The target is a DUF6894 family protein from Ancylobacter, or possibly one domain of it: MPIYSFKWSGEELPTEVDLPDEHAAWSEAVMTLGQMLRELDGSFPTEGELEMEVQSETGATVGWISVKTGKGRPPSTHQE

The starting binder is a nanobody, numbered sequentially along its chain: QVQLQESGGGLVQAGGSLRLSCAASGSTSSIIRTGWYRQAPGKEREFVAGIQVSGLTYYADSVKGRFTISRDNDTVYLQMNSLKPEDTAVYYCAARALSLSSNARAGTYWGQGTQVTVSS

Predicted structure:
Amino acid sequence: MPIYSFKWSGEELPTEVDLPDEHAAWSEAVMTLGQMLRELDGSFPTEGELEMEVQSETGATVGWISVKTGKGRPPSTHQE
Amino acid sequence: QVQLQESGGGLVQAGGSLRLSCAASGSTSSIIRTGWYRQAPGKEREFVAGIQVSGLTYYADSVKGRFTISRDNDTVYLQMNSLKPEDTAVYYCAARALSLSSNARAGTYWGQGTQVTVSS
């Protein structure tokens, strides 16, 4: 069974988990993030950033998630 | 801040069972995963079992089929069956948790350890 690594921002070492494929690895990343946010019950900082990357056993990036929070109107992406 | 307290260690004969407990306190809602590690005298600390906040469990090959990790609220358990002398070690609980200060970053918190001794 393939090994996938999950690394959160600020970690020196990733967590390695046996999962059947990339779809399972990505689904686990999403479920972990979702459950973590739910259990925080609204405590995530109003200005903050958290990243998590999933890599395959060969070191290739399967995907990543970035959560960024800010006060006021989000910068940048609107065209006026 | 997360604080971890292990309990349940002791002396047991080979083939026996023990259940370790890891009680978490403090900012426990920020925990991403909790795991068990062990260190035998003269050896490096090694991973034993982990549980993600999603409920996913995972194990070192050396304990698969014999150990079961589980979580009930803020307490994580390690059920250890079919114990071998090679399982003798200090067992440590560790939690990965977000630091919710200026940047939300993951950090690791460790317990003090509990001794497991398996006699032959």

The site spans a helical face of the target (E28 to L40), strand residues including W8, T15, V17 and L50, and loop residues such as E11 and F44. The binder meets the helix mainly through CDR2, while CDR3 reaches E11, F44 and L50. All structures here are modeled, so every effect on binding is a prediction, not a measurement. Each trial mutates the baseline, the best design so far.

## Trial 1: V53Y + A106Q

V53Y + A106Q is predicted to destabilize the complex. In CDR2, V53 rests against the target's T32, Q35, M36 and E39, while A106 in CDR3 grazes W8 through G10. The variant has no reliable placement, though tyrosine may be too bulky against the helix.

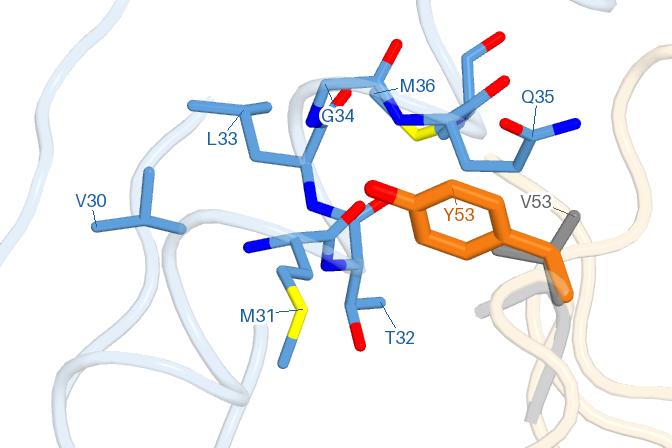
V53Y overlaid on the baseline pose near target T32, Q35 and M36, with the old side chain gray, the new one orange and the target blue. Only one of the repeated predictions is pictured each time, with dashes for its possible hydrogen bonds; a bond that most other predictions lack is treated as absent in the text.

## Trial 2: V53R + R105Q

V53R + R105Q is also predicted to destabilize the complex, leaving its pose uncertain. R105 in CDR3 only brushes target G10. Arginine at 53 could in principle pair with target E39, but it replaces a compact hydrophobic contact with a long, flexible chain.

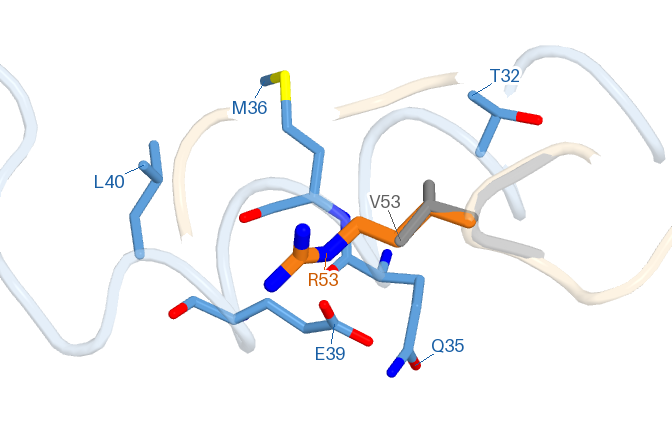
V53R overlaid on the baseline pose, beside target Q35, M36 and E39.

## Trial 3: V53L + R105Y

The predicted effect of V53L + R105Y is destabilizing, again without a dependable pose. Leucine keeps position 53 hydrophobic but branches farther from the backbone than valine. Shape may matter here, although the new tyrosine could also be responsible.

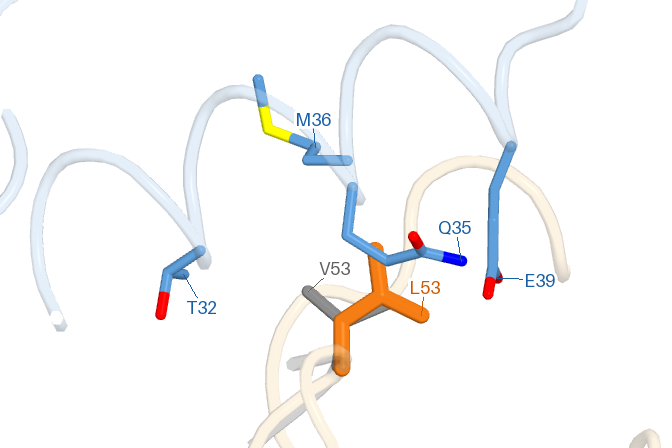
V53L overlaid on the baseline pose, with target T32, Q35 and M36.

## Trial 4: S30D + V53T

S30D + V53T is predicted to destabilize the complex, and the binder's position is unresolved. Threonine mimics valine's shape but brings a hydroxyl to a contact that includes target M36. Aspartate adds charge in CDR1, where S30 skims target L40. Either could be unwelcome.

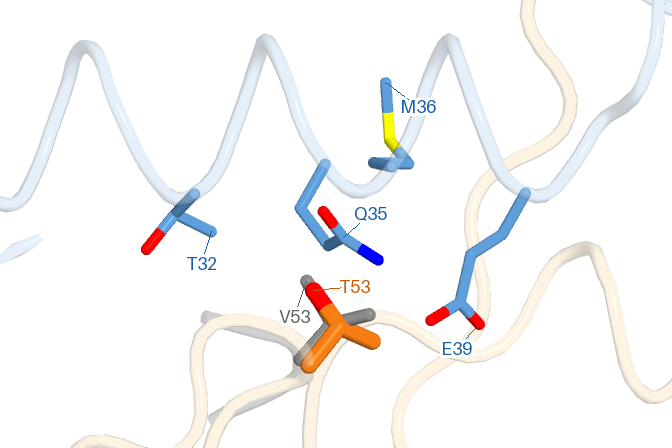
V53T overlaid on the baseline pose, near target T32 and M36.

## Trial 5: S54T + Y58K

With S54T + Y58K, predicted stability falls, so the starting design remains the baseline. In CDR2, S54 hydrogen-bonds to target E28 and touches M31, while Y58 covers T15 and V17. No trustworthy pose emerges, but losing the aromatic ring seems more disruptive than adding a methyl group.

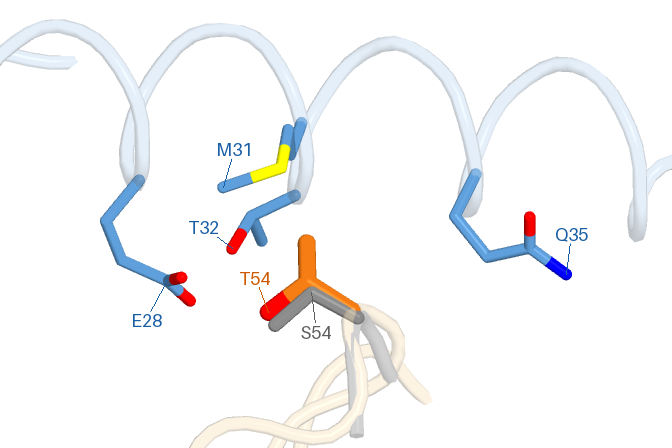
S54T overlaid on the baseline pose, beside target E28 and M31.

## Trial 6: R96K + A104L

R96K + A104L is predicted to stabilize the complex and becomes the baseline. Both sit in CDR3. Lysine keeps arginine's salt bridge to target E11, with less packing. Where A104 meets only target F44, leucine also reaches P45 and L50, plausibly burying more of this hydrophobic patch.

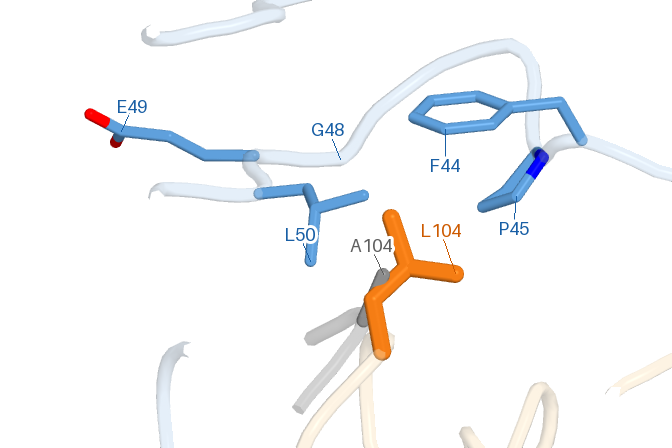
A104L beside target F44, P45 and L50.

## Trial 7: Q52F + S54T

Q52F + S54T is predicted to stabilize the complex, and both mutations carry forward. In CDR2, position 52 trades a hydrogen bond with target E28 for aromatic packing against T15 and V17. T54 keeps serine's bond to E28 while nestling against E28, M31 and T32. Binder N103 also gains a hydrogen bond to target E49's backbone. Threonine's acceptance here casts suspicion on Y58K in trial 5.

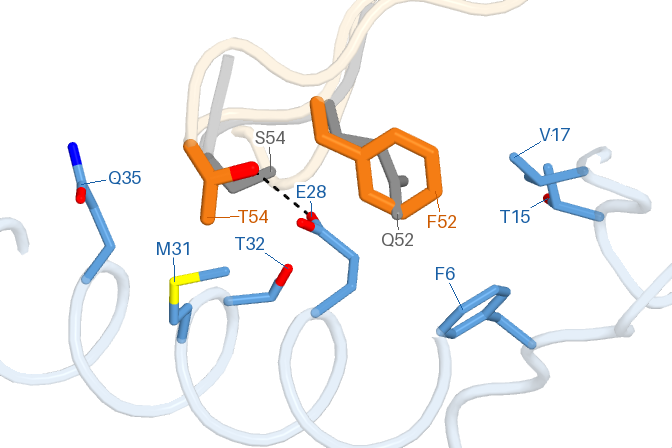
Q52F and S54T among target T15, V17, E28, M31 and T32.

## Trial 8: V53I + L98V + S99N + A106V

Together, V53I + L98V + S99N + A106V are predicted to stabilize the complex, giving a new baseline. Isoleucine retains valine's branching near the backbone and its backbone hydrogen bond to target Q35, while extending to M36. V106 keeps a backbone bond to target S9 and adds packing with W8 and E11.

V98 gives up target M36, and position 99 makes no lasting contact either way. F52 gains target F6, while N103 loses its bond. The added packing may explain the gain, but no mutation is isolated.

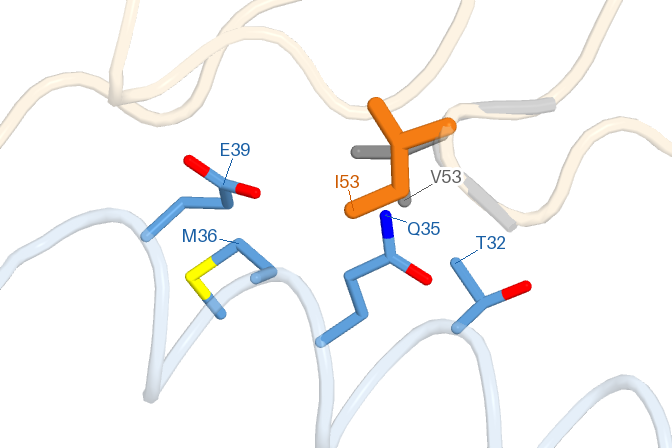
V53I against target T32, Q35 and M36.

## Trial 9: K96A + G107S

K96A + G107S is predicted to stabilize the complex and is kept. Alanine gives up the salt bridge to target E11, CDR3 position 107 has no persistent contact before or after, and V98 loses target L50. The contacts do not explain the improvement, but this salt bridge appears dispensable.

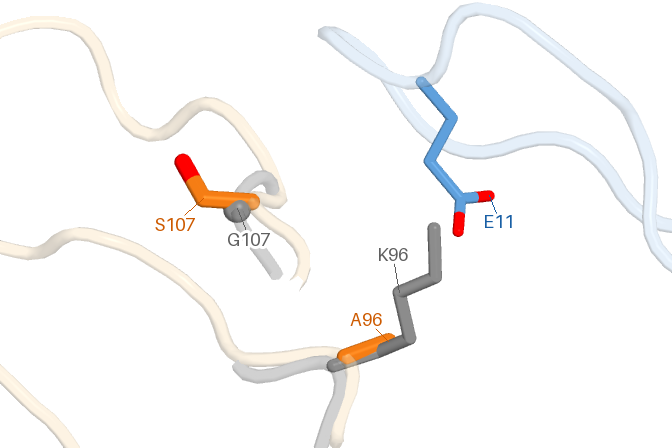
K96A and G107S, shown with target E11.

## Trial 10: S29K + R33H

S29K + R33H leaves predicted stability about the same, and the baseline stands. In CDR1, K29 turns a glancing contact into a salt bridge with target E39. Histidine keeps hydrogen bonds to target E11 and T15 but lacks R33's salt bridge and packing, and binder I32 loses target M36. Gains and losses may cancel.

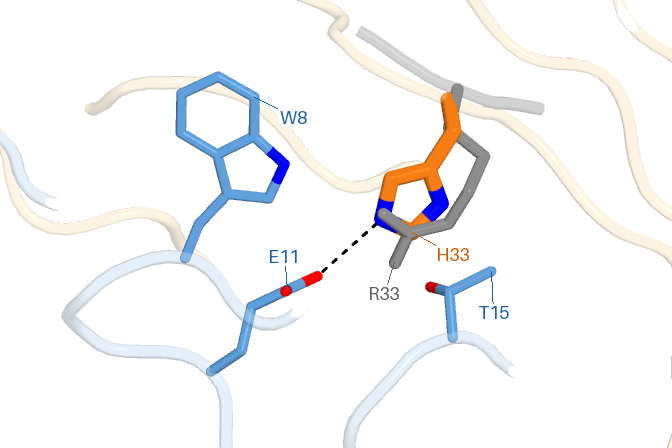
R33H near target W8, E11 and T15.

## Trial 11: T54S + L104A

Restoring two starting residues with T54S + L104A is predicted to destabilize the complex. Serine still bonds to target E28 but loses threonine's packing, alanine no longer reaches target G48 through L50, and I53 loses its bond to Q35. New contacts from binder F52, L100 and N103 apparently cannot compensate.

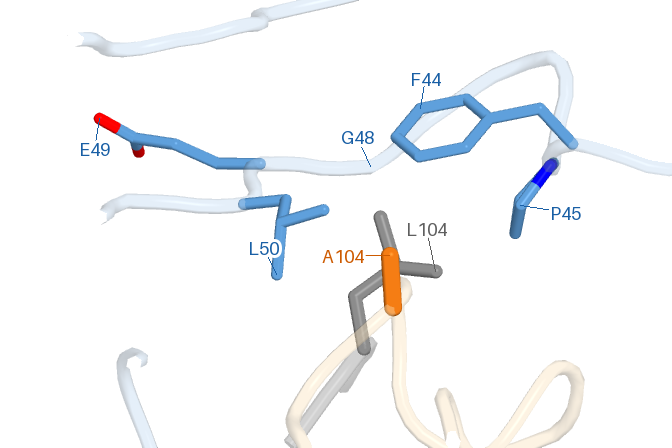
L104A with target F44, P45 and G48 through L50.

## Trial 12: S29G + I32F + F52L + N103A

S29G + I32F + F52L + N103A is predicted to destabilize the complex greatly. F32 meets the same target residues as isoleucine, W8 and M36, while L52 loses the ring's contact with V17. Positions 29 and 103 remain peripheral, and L56 shifts from target L19 to V17. Poorer hydrophobic fit is plausible, though these modest contact changes hardly explain so large a drop.

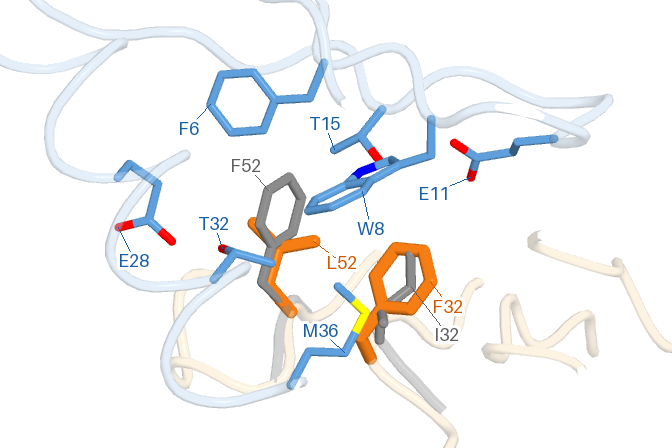
I32F and F52L among target F6, W8, T15 and M36.

## Trial 13: R33A + I53V

A large predicted destabilization follows R33A + I53V. Valine preserves the contacts with target T32 and Q35, whereas alanine loses R33's salt bridge to E11 and its hydrogen bond and packing with T15. V106 gains a backbone bond to E11. R33A is the likelier cause, since histidine, tolerated in trial 10, still reaches both partners.

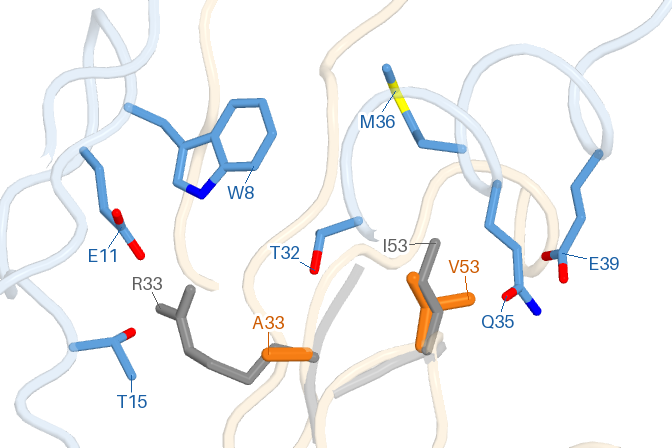
R33A and I53V with target E11, T15, T32 and Q35.

## Trial 14: L56W + Y58L

L56W + Y58L is predicted to destabilize the complex sharply. In CDR2, tryptophan adds target V17 to L56's contacts with L19 and E28, but L58 loses T15 and I53 loses its bond to Q35. Moving the aromatic bulk may unsettle the loop's fit across strand and helix.

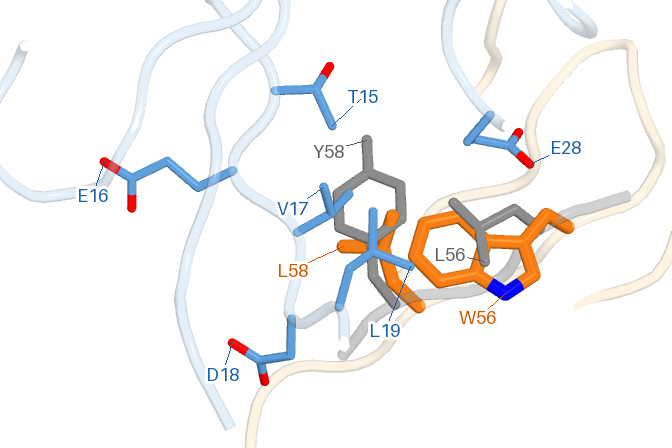
L56W and Y58L beside target T15, V17, L19 and E28.

## Trial 15: I53T + R105N

I53T + R105N is predicted to destabilize the complex. Threonine still touches target T32 and Q35, but the backbone bond to Q35 disappears. N105 adds target S9 to its G10 contact, and S29 gains E39. As in trial 4, a polar side chain at 53 may suit the helix poorly.

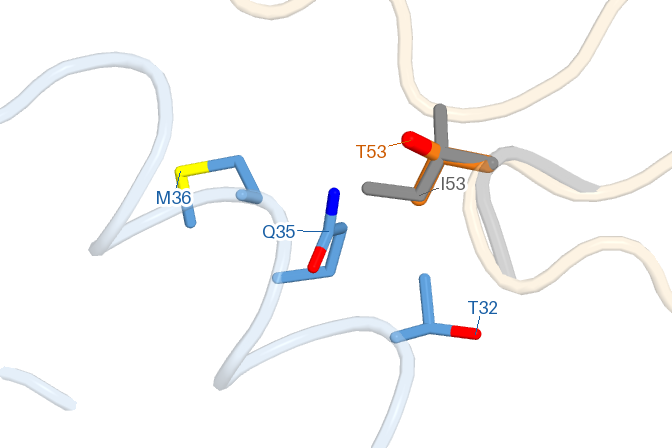
I53T against target T32, Q35 and M36.

## Trial 16: I32L + T54N

For I32L + T54N, the prediction is strong destabilization. Leucine keeps target W8 and M36, and asparagine adds a hydrogen bond to T32 while retaining the one to E28. However, positions 52 and 54 stop packing against E28, I53 loses its Q35 bond, and V98 loses M36. Close fit may matter more than an extra hydrogen bond.

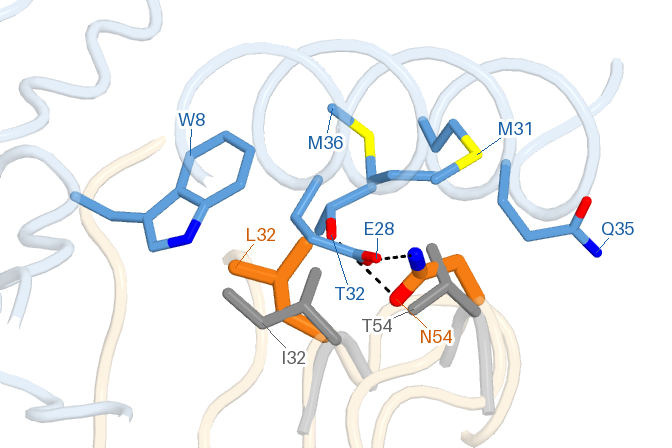
I32L and T54N with target W8, E28, T32 and M36.

## Trial 17: F52M + Y58R

F52M + Y58R is predicted to destabilize the complex severely. Methionine exchanges target E28 for T32. R58 forms salt bridges with target E16 and D18 but leaves T15, and framework K64 loses its own bridge to D18. Flexible chains seem poor substitutes for these rings, even with new charge pairs.

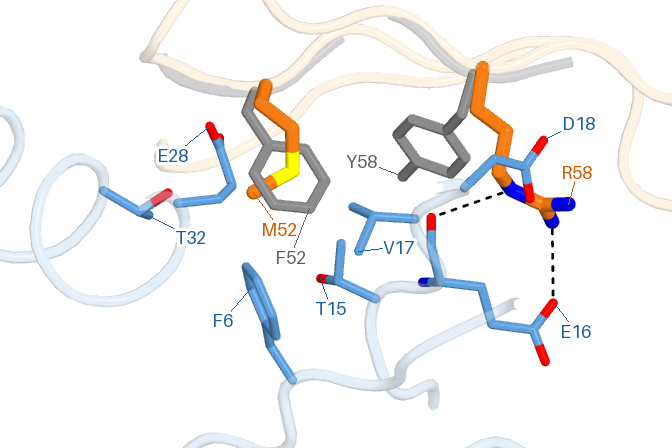
F52M and Y58R among target F6, T15 through D18, and E28.

## What this target wants

The best design comes from trial 9 and has a confidently modeled interface, predicted to be far more stable than the starting one: QVQLQESGGGLVQAGGSLRLSCAASGSTSSIIRTGWYRQAPGKEREFVAGIFITGLTYYADSVKGRFTISRDNDTVYLQMNSLKPEDTAVYYCAAAAVNLSSNLRVSTYWGQGTQVTVSS

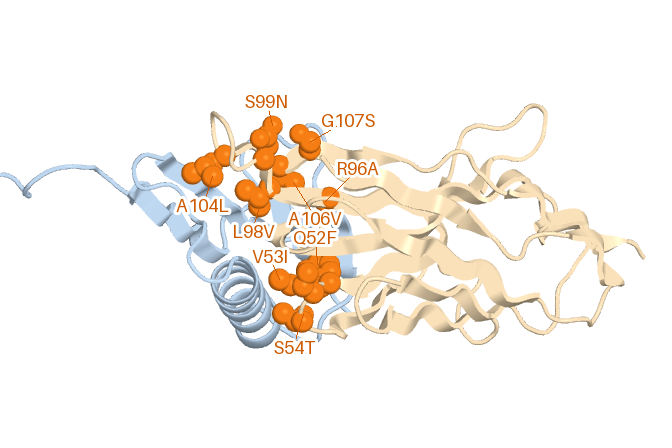
The final complex, with the target pale blue, the binder pale orange and side chains that differ from the start as orange spheres.

Because mutations come in groups, individual preferences are inferences. In CDR2, the predictions favor aromatic F52 and Y58 over target T15 and V17, with L56 beside L19. Against the helix, they favor isoleucine or valine at 53, and threonine at 54 to both pack and hydrogen-bond with target E28.

In CDR1, they favor I32 against target W8 and M36, and a residue at 33, such as arginine, that can bond to E11 and T15. In CDR3, they favor hydrophobic L104 on the target's F44, P45 and L50 patch, and V106 beside W8.

The predictions argue against bulky or polar residues at 53, replacing the rings at 52 and 58, and trimming 33 or 104 to alanine. They also discourage chasing salt bridges at the expense of fit: those from positions 29, 58 and 96 bring no evident predicted benefit.